Scientist: How does a nanobody grip a site where greasy loop residues sit among charged side chains and exposed backbone? The target is a bacterial DUF2188 domain-containing protein.

Its sequence is: MEIVEIHSRDFWFKIVEFLQQNWALINVDESHKATIYFISDTSKVFDKITYSSKDEARNALRRNGFRRFAEDKEAQKFIDPPRPPYKIGNHPNGPRSSSGKFWLS

The starting nanobody is: EVQLVESGGGLVQTGDSLRLSCAASGSVSISSNTAWFRQAPGKQRELVARVLASGRENYADFAKVRFTISRDTAKQTVYLQMSSLRPEDTAVYYCAVYEDFYKYWGQGTQVTVSS

This is the structural model for those sequences.
Amino acid sequence: MEIVEIHSRDFWFKIVEFLQQNWALINVDESHKATIYFISDTSKVFDKITYSSKDEARNALRRNGFRRFAEDKEAQKFIDPPRPPYKIGNHPNGPRSSSGKFWLS
Amino acid sequence: EVQLVESGGGLVQTGDSLRLSCAASGSVSISSNTAWFRQAPGKQRELVARVLASGRENYADFAKVRFTISRDTAKQTVYLQMSSLRPEDTAVYYCAVYEDFYKYWGQGTQVTVSS
């Protein structure tokens, strides 16, 4: 599987159900564009979305129910973020889903 | 094709110990998020214990002292070690594995604890 290079470790997360969390990391390029990489509990990158800035990417994550892991002391007691390496994963049904059924841009 | 098969249940007495096994076959990895649930007659299915892909373990309050979840990835098997069993532990015990957007359940194994 192809490795995805993601330098940030400032995880965002959403609890989808008891045994599933969706994770996210934001990577900012030299042009200040920000790509959100969505990562499964088994370190597979299953989707990505690019925004024109880090602030816009953060706002999109919040709008879609993601929280910053470093700021959620209760979550830190029960779940752990996925560890590298992060590898391209296959979504089982073709249509991408980054935070559930619908993504609010 | 993926199957989860629980075993190790049976009739035991109050105070006994019992180890349940959940054998995974096919392409599923028990290195994913894995849990044991139980369901007593007339009650809703409830969490007993889980072990996350990270290795972190979580237990229901009734299980914290008496039960231990573990797994052996080489054998593709998840275990629930139960000790100090009580009549209220009588239930069908199910294992579950959640991998890459699929949740898999076993068929269950009956545990009956007599007074």

Colleague: It has to cover the hydrophobic groups while giving partners to the polar ones it takes out of water. All structures and outcomes here come from computed predictions rather than experiments. Each mutant is built on and compared with the best design so far, the reference. Numbering runs sequentially along each chain, without an antibody scheme.

Scientist: Would changing the binder's Tyr98 to Leu, in CDR3, make a stronger or weaker candidate?

Colleague: Neither; predicted binding is about equivalent. Tyrosine lies against the target's Leu19 and Gln20 and hydrogen-bonds to Gln20. Leucine keeps both contacts without the bond, suggesting that the bond is dispensable. The starting design remains the reference.

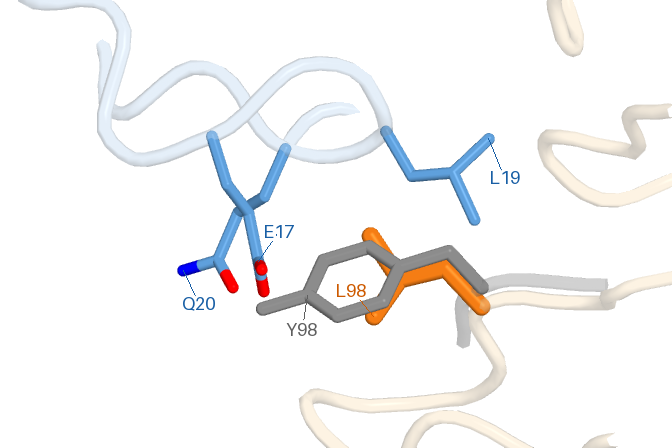
Tyr98 to Leu, with the old side chain gray, the new one orange, and target residues Glu17, Leu19 and Gln20 blue. Each close-up shows one of several predicted models, with close polar atoms joined by dashes; the text goes by what most predictions agree on, which may be fewer bonds.

Scientist: Does Asp100 to Gly, also in CDR3, bring stronger binding?

Colleague: No, predicted binding weakens greatly. Aspartate hydrogen-bonds to the target's Thr42 and forms a salt bridge with its Lys44. Glycine has no side chain for either job and may loosen the loop. No reliable bound arrangement emerges.

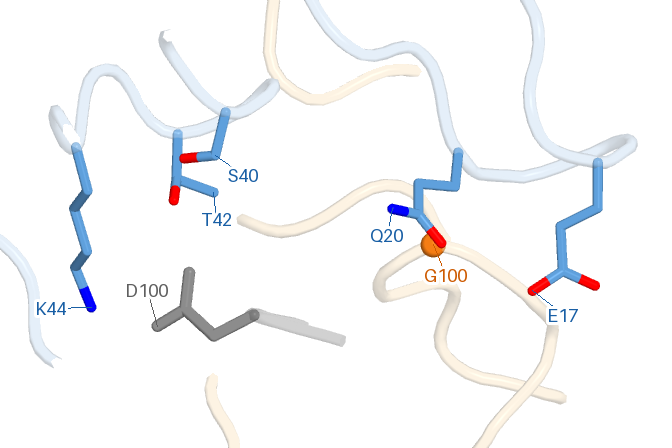
Asp100 to Gly, overlaid on the earlier pose near target Ser40, Thr42 and Lys44.

Scientist: What do Ser32 to Tyr, Arg56 to Trp and Tyr98 to Thr together do to the complex?

Colleague: They weaken it sharply in the prediction, leaving the binder's placement uncertain. Ser32 in CDR1 only grazes target Thr42. Arg56 in CDR2, however, hydrogen-bonds to the target backbone at Gln76 and Lys77, rests against Phe78 and pairs with Asp80. Losing that network could be costly, but the three mutations cannot be separated.

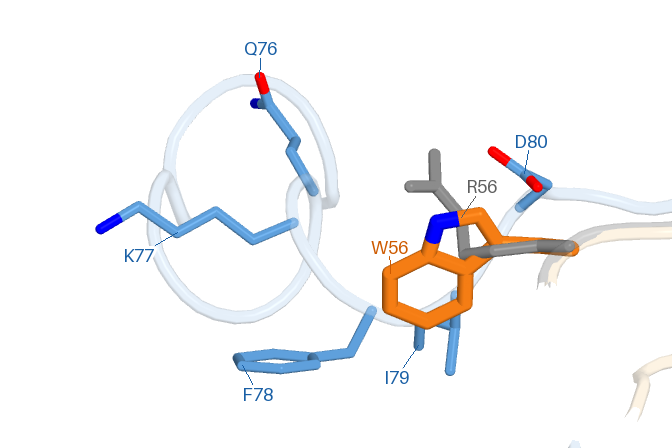
Arg56 to Trp, overlaid on the earlier pose beside target residues Gln76 through Asp80.

Scientist: Would Arg56 to His alone be a stronger or weaker candidate?

Colleague: Much weaker, by prediction, with no dependable docking. Histidine is shorter and mostly neutral, so it probably cannot reach the target's backbone carbonyls while also countering the charge of its Asp80.

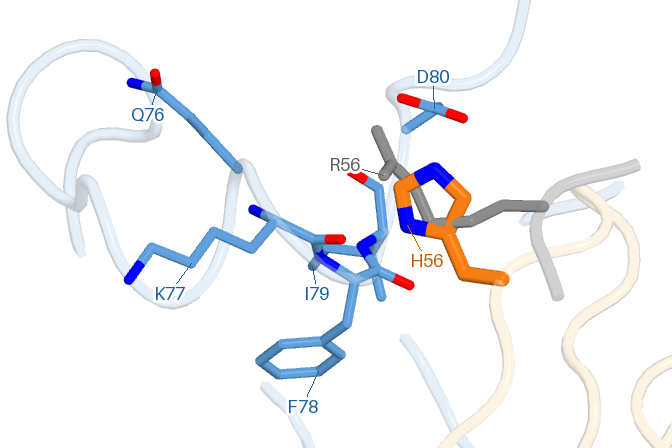
Arg56 to His, with target residues Gln76 through Asp80.

Scientist: Does combining Arg56 to Lys, Phe101 to Gly and Lys103 to Ser improve binding?

Colleague: No, modelled binding falls steeply, and the new contacts are unresolved. Lysine keeps the charge but lacks arginine's broad array of hydrogen-bond donors. In CDR3, glycine removes the ring lying against target Phe46, His91 and Pro92, while serine gives up a salt bridge to target Glu17. Any of these could contribute.

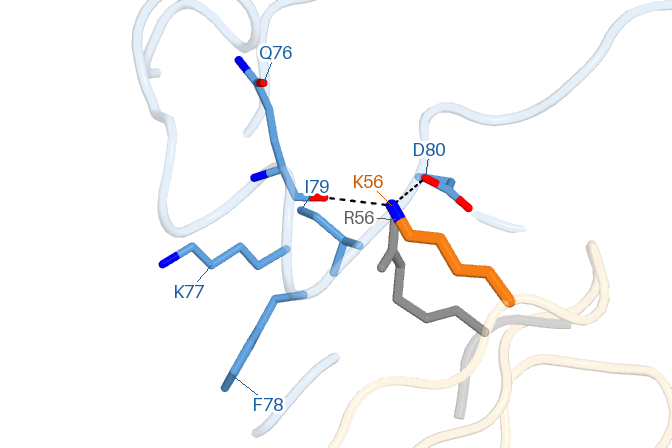
Arg56 to Lys, with target residues Gln76 through Asp80.

Scientist: What does Tyr102 to Leu, in CDR3, do to the strength of the complex?

Colleague: It is predicted to weaken it severely, with no trustworthy pose. Tyrosine's contact with target Pro92 hardly explains so large a loss. Aromatic rings stack well on proline, and this one might also support the loop's shape.

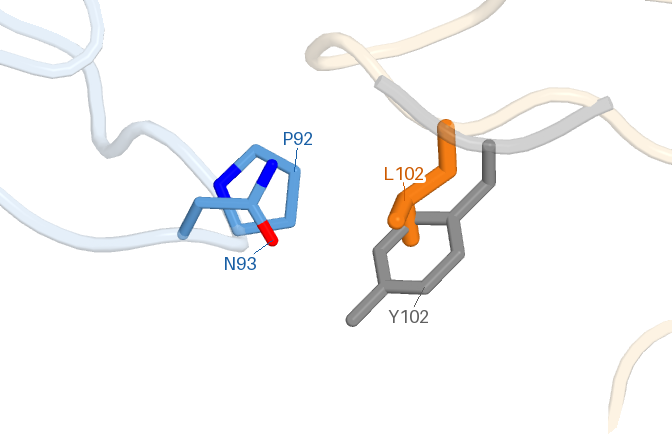
Tyr102 to Leu, beside target Pro92 and Asn93.

Scientist: Would Phe101 to Lys make a stronger or weaker binder?

Colleague: Far weaker, the prediction suggests, and its position on the target is unclear. Phenylalanine nestles among the rings of target Phe46, His91 and Pro92. A flexible, charged side chain is presumably a poor match for that largely nonpolar surface.

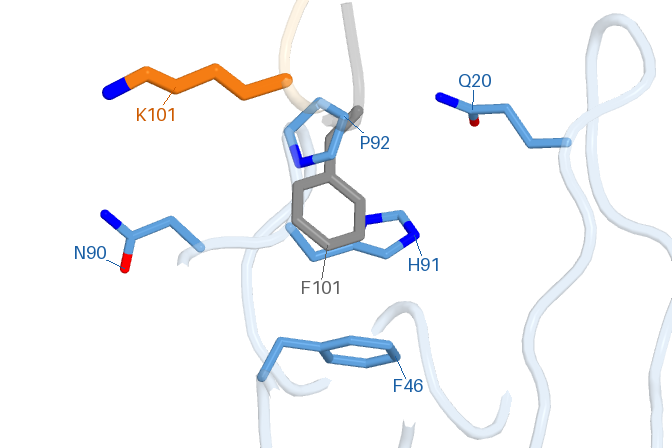
Phe101 to Lys, near target Phe46, His91 and Pro92.

Scientist: Do Ser32 to Asn, Ala53 to Val and Lys103 to Thr bring stronger binding than the reference?

Colleague: Yes, stronger binding is predicted, and all three carry forward. Binder residue 32 still skims target Thr42. Val53, in CDR2, brushes target Arg83 as well as Asp41. Thr103 trades the salt bridge for faint contact with target Glu17 and Leu19. Elsewhere, binder Arg56 gains contact with target Lys77, and binder Arg50 loses its packing against target Phe18. None of this clearly explains the gain or singles out one mutation.

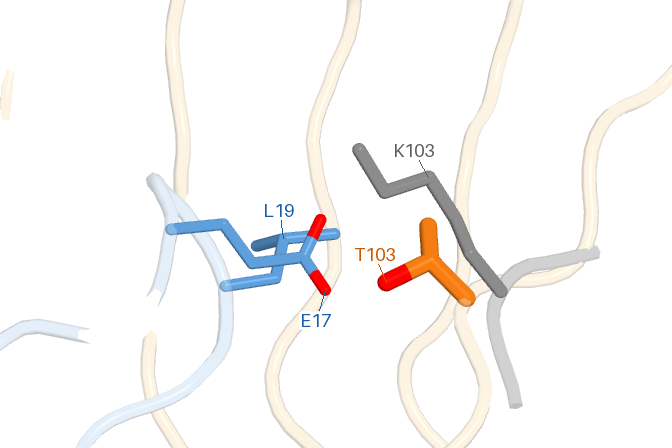
Lys103 to Thr, beside target Glu17 and Leu19.

Scientist: What does Tyr98 to Ser do to this new reference?

Colleague: It strengthens the modelled complex and is kept. Here tyrosine touches target Leu19 and Gln20 without a hydrogen bond. Serine gives up Gln20, stays against Leu19 and bonds to its backbone. Since leucine made little difference earlier, the benefit plausibly comes from a small, well-placed hydroxyl.

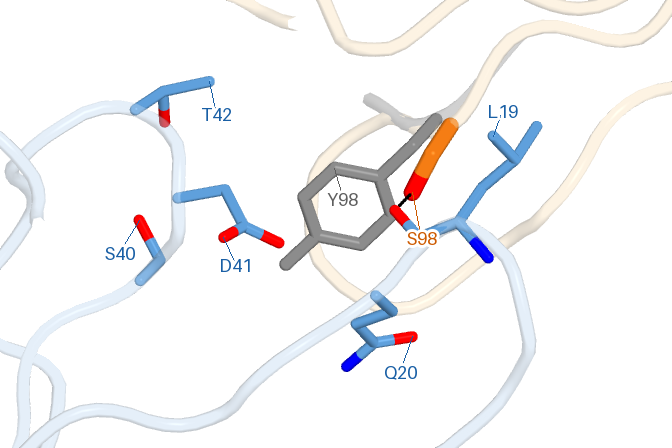
Tyr98 to Ser, near target Leu19, Gln20 and Asp41.

Scientist: Would Asp100 to Ser be a stronger or weaker candidate?

Colleague: Much weaker, as computed, and it cannot be placed reliably. Serine can hydrogen-bond but cannot replace the salt bridge to target Lys44. Together with the glycine mutant, this suggests that the negative charge matters.

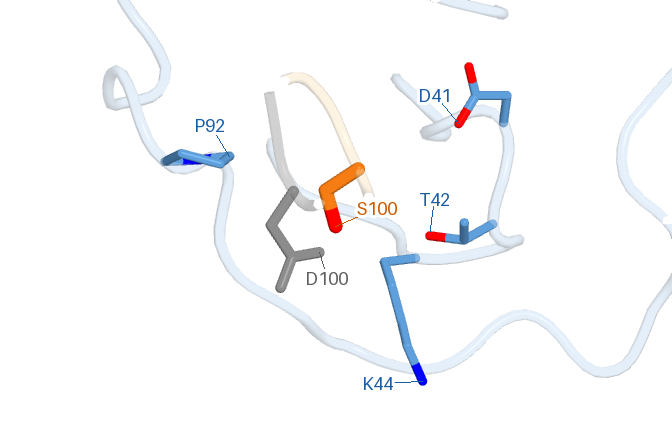
Asp100 to Ser, near target Asp41, Thr42 and Lys44.

Scientist: Does Asn58 to Gln, in CDR2, tighten binding?

Colleague: No, predicted binding drops sharply. Asparagine sits against target Phe78. Glutamine keeps that contact and adds hydrogen bonds to the target backbone at Lys77 and Phe78. Binder Arg56, though, loses its packing against both while gaining a bond to the backbone of target Ile79. The longer side chain may disturb its neighbor at a cost the extra bonds cannot repay.

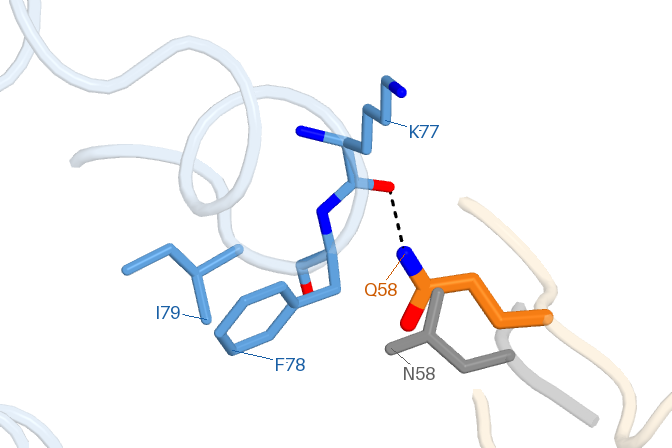
Asn58 to Gln, with target Lys77, Phe78 and Ile79.

Scientist: And how does Asn58 to Tyr affect the complex?

Colleague: It greatly weakens it in the prediction. The ring meets target Lys77 and Phe78, and other contacts appear, but binder Asn33 and Arg50 lose their packing against target Leu19, as does Arg56 against target Lys77. Both replacements at 58 are larger, so added bulk may shift the binder's seating.

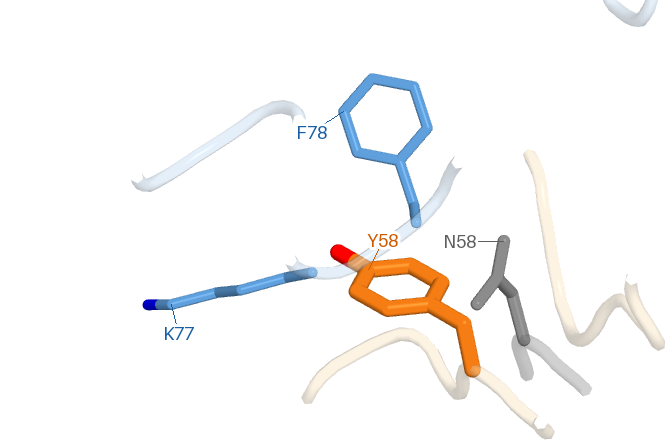
Asn58 to Tyr, with target Lys77 and Phe78.

Scientist: Is Arg56 to Met a stronger or weaker prospect?

Colleague: It is expected to be far weaker, and no convincing complex emerges. Methionine is long enough to lie along target Lys77 and Phe78, but cannot reproduce arginine's backbone bonds or its salt bridge to target Asp80. Length alone seems insufficient.

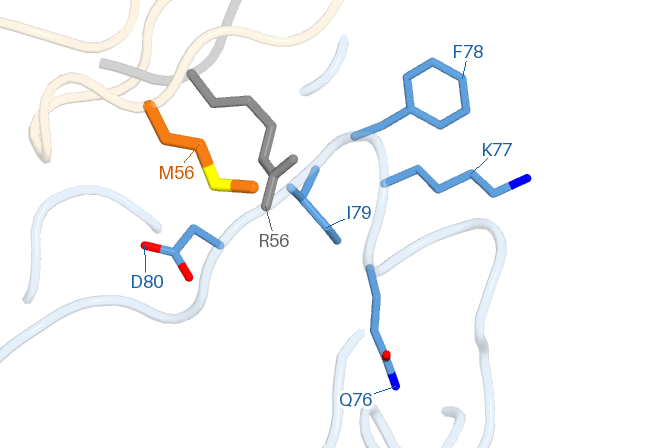
Arg56 to Met, with target residues Gln76 through Asp80.

Scientist: Does Arg50 to Trp, in CDR2, give stronger binding?

Colleague: No, computed binding is much weaker. Arginine bonds to the backbone of target Phe18 and covers Phe18 and Leu19. Tryptophan instead touches target Phe78 and bonds to its backbone. That exchange of loops apparently costs more than it returns.

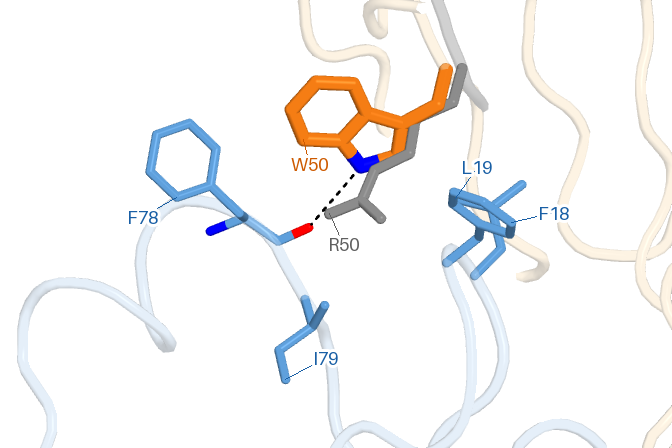
Arg50 to Trp, with target Phe18, Leu19, Phe78 and Ile79.

Scientist: What does Glu99 to Asp, in CDR3, do to the complex?

Colleague: It is predicted to strengthen it, and joins the reference. Neither residue contacts the target consistently. The neighboring binder Asp100 gains a hydrogen bond to the backbone of target Thr42, although it also approaches the like-charged Asp41. The effect may be indirect, through loop shape.

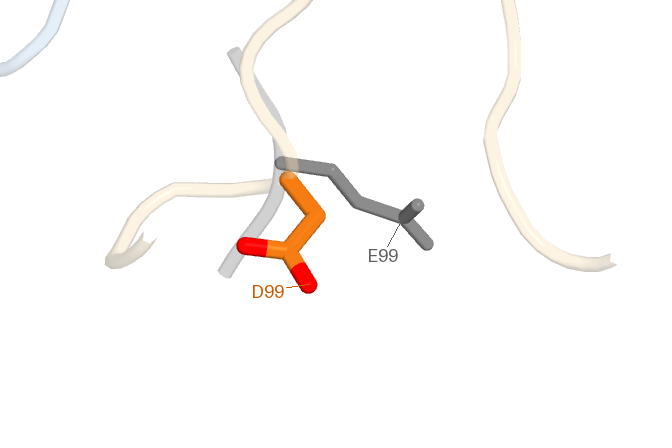
Glu99 to Asp, with no target residue near enough to show.

Scientist: Would Asn32 to Leu, in CDR1, be stronger or weaker?

Colleague: Weaker, according to the prediction. Both side chains only graze target Thr42, and binder Asp100 even gains a bond to the backbone of target Asp41. The contacts do not account for the loss.

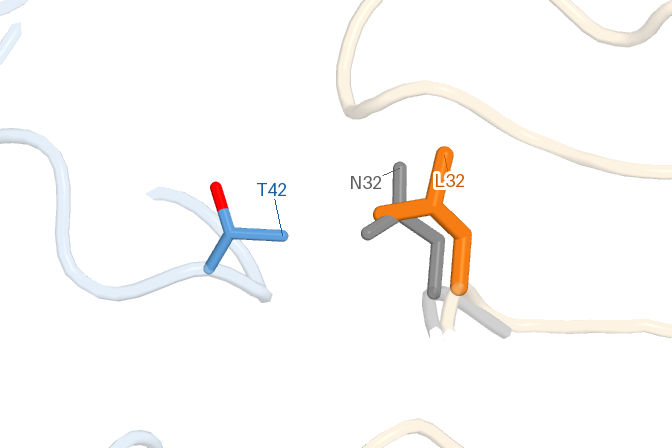
Asn32 to Leu, beside target Thr42.

Scientist: Do Leu52 to Val, Phe101 to Leu and Thr103 to Asp bring stronger binding?

Colleague: No, predicted binding is far weaker, with no settled geometry. Valine shortens a CDR2 side chain that reaches target Ile79. Leucine removes the ring against target Ser40, Phe46, His91 and Pro92. Thr103 by now hydrogen-bonds to target Glu17, which aspartate could repel. Their separate effects are unknown.

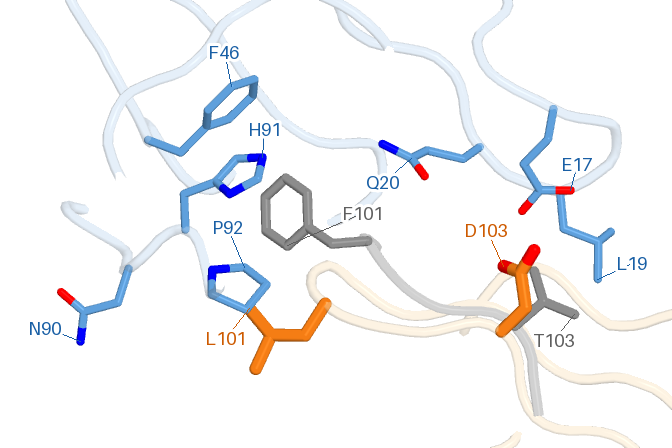
Phe101 to Leu and Thr103 to Asp, overlaid on the earlier pose near target Glu17, Phe46, His91 and Pro92.

Scientist: Which design comes out best overall?

Colleague: The one carrying Ser32 to Asn, Ala53 to Val, Tyr98 to Ser, Glu99 to Asp and Lys103 to Thr. It is predicted to bind far better than the start, with a confidently modelled interface.

Its sequence is: EVQLVESGGGLVQTGDSLRLSCAASGSVSISNNTAWFRQAPGKQRELVARVLVSGRENYADFAKVRFTISRDTAKQTVYLQMSSLRPEDTAVYYCAVSDDFYTYWGQGTQVTVSS

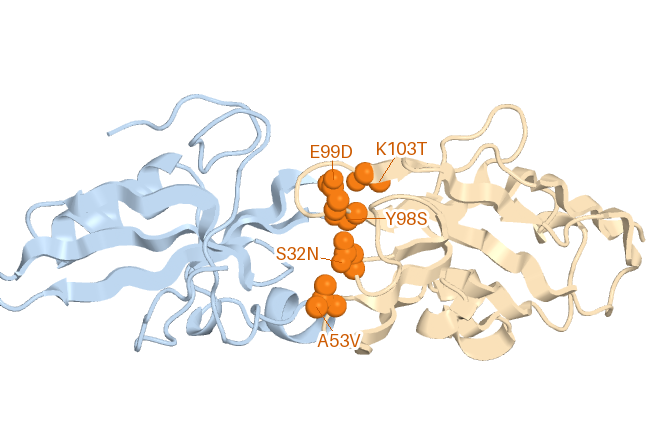
The final complex, with the target pale blue, the binder pale orange and the mutated side chains as orange spheres.

Scientist: So what does this target want from a binder?

Colleague: The predictions favor arginine at binder position 56, joining the target's backbone and Asp80, and at 50, holding its Phe18 and Leu19 loop. In CDR3 they favor aspartate at 100 facing target Lys44, and aromatic rings at 101 and 102 near target Pro92. Binder Asn33, Ala35, Ser54 and the framework's Phe37 and Leu47 also line the interface but are untested, while Leu52 is changed only in combination.

Around those anchors, the predictions favor a small hydroxyl at 98, the shorter acid at 99, and Asn32, Val53 and Thr103 as a set. They argue against enlarging Asn58, putting leucine at 32, or stripping the anchors of their charges and rings.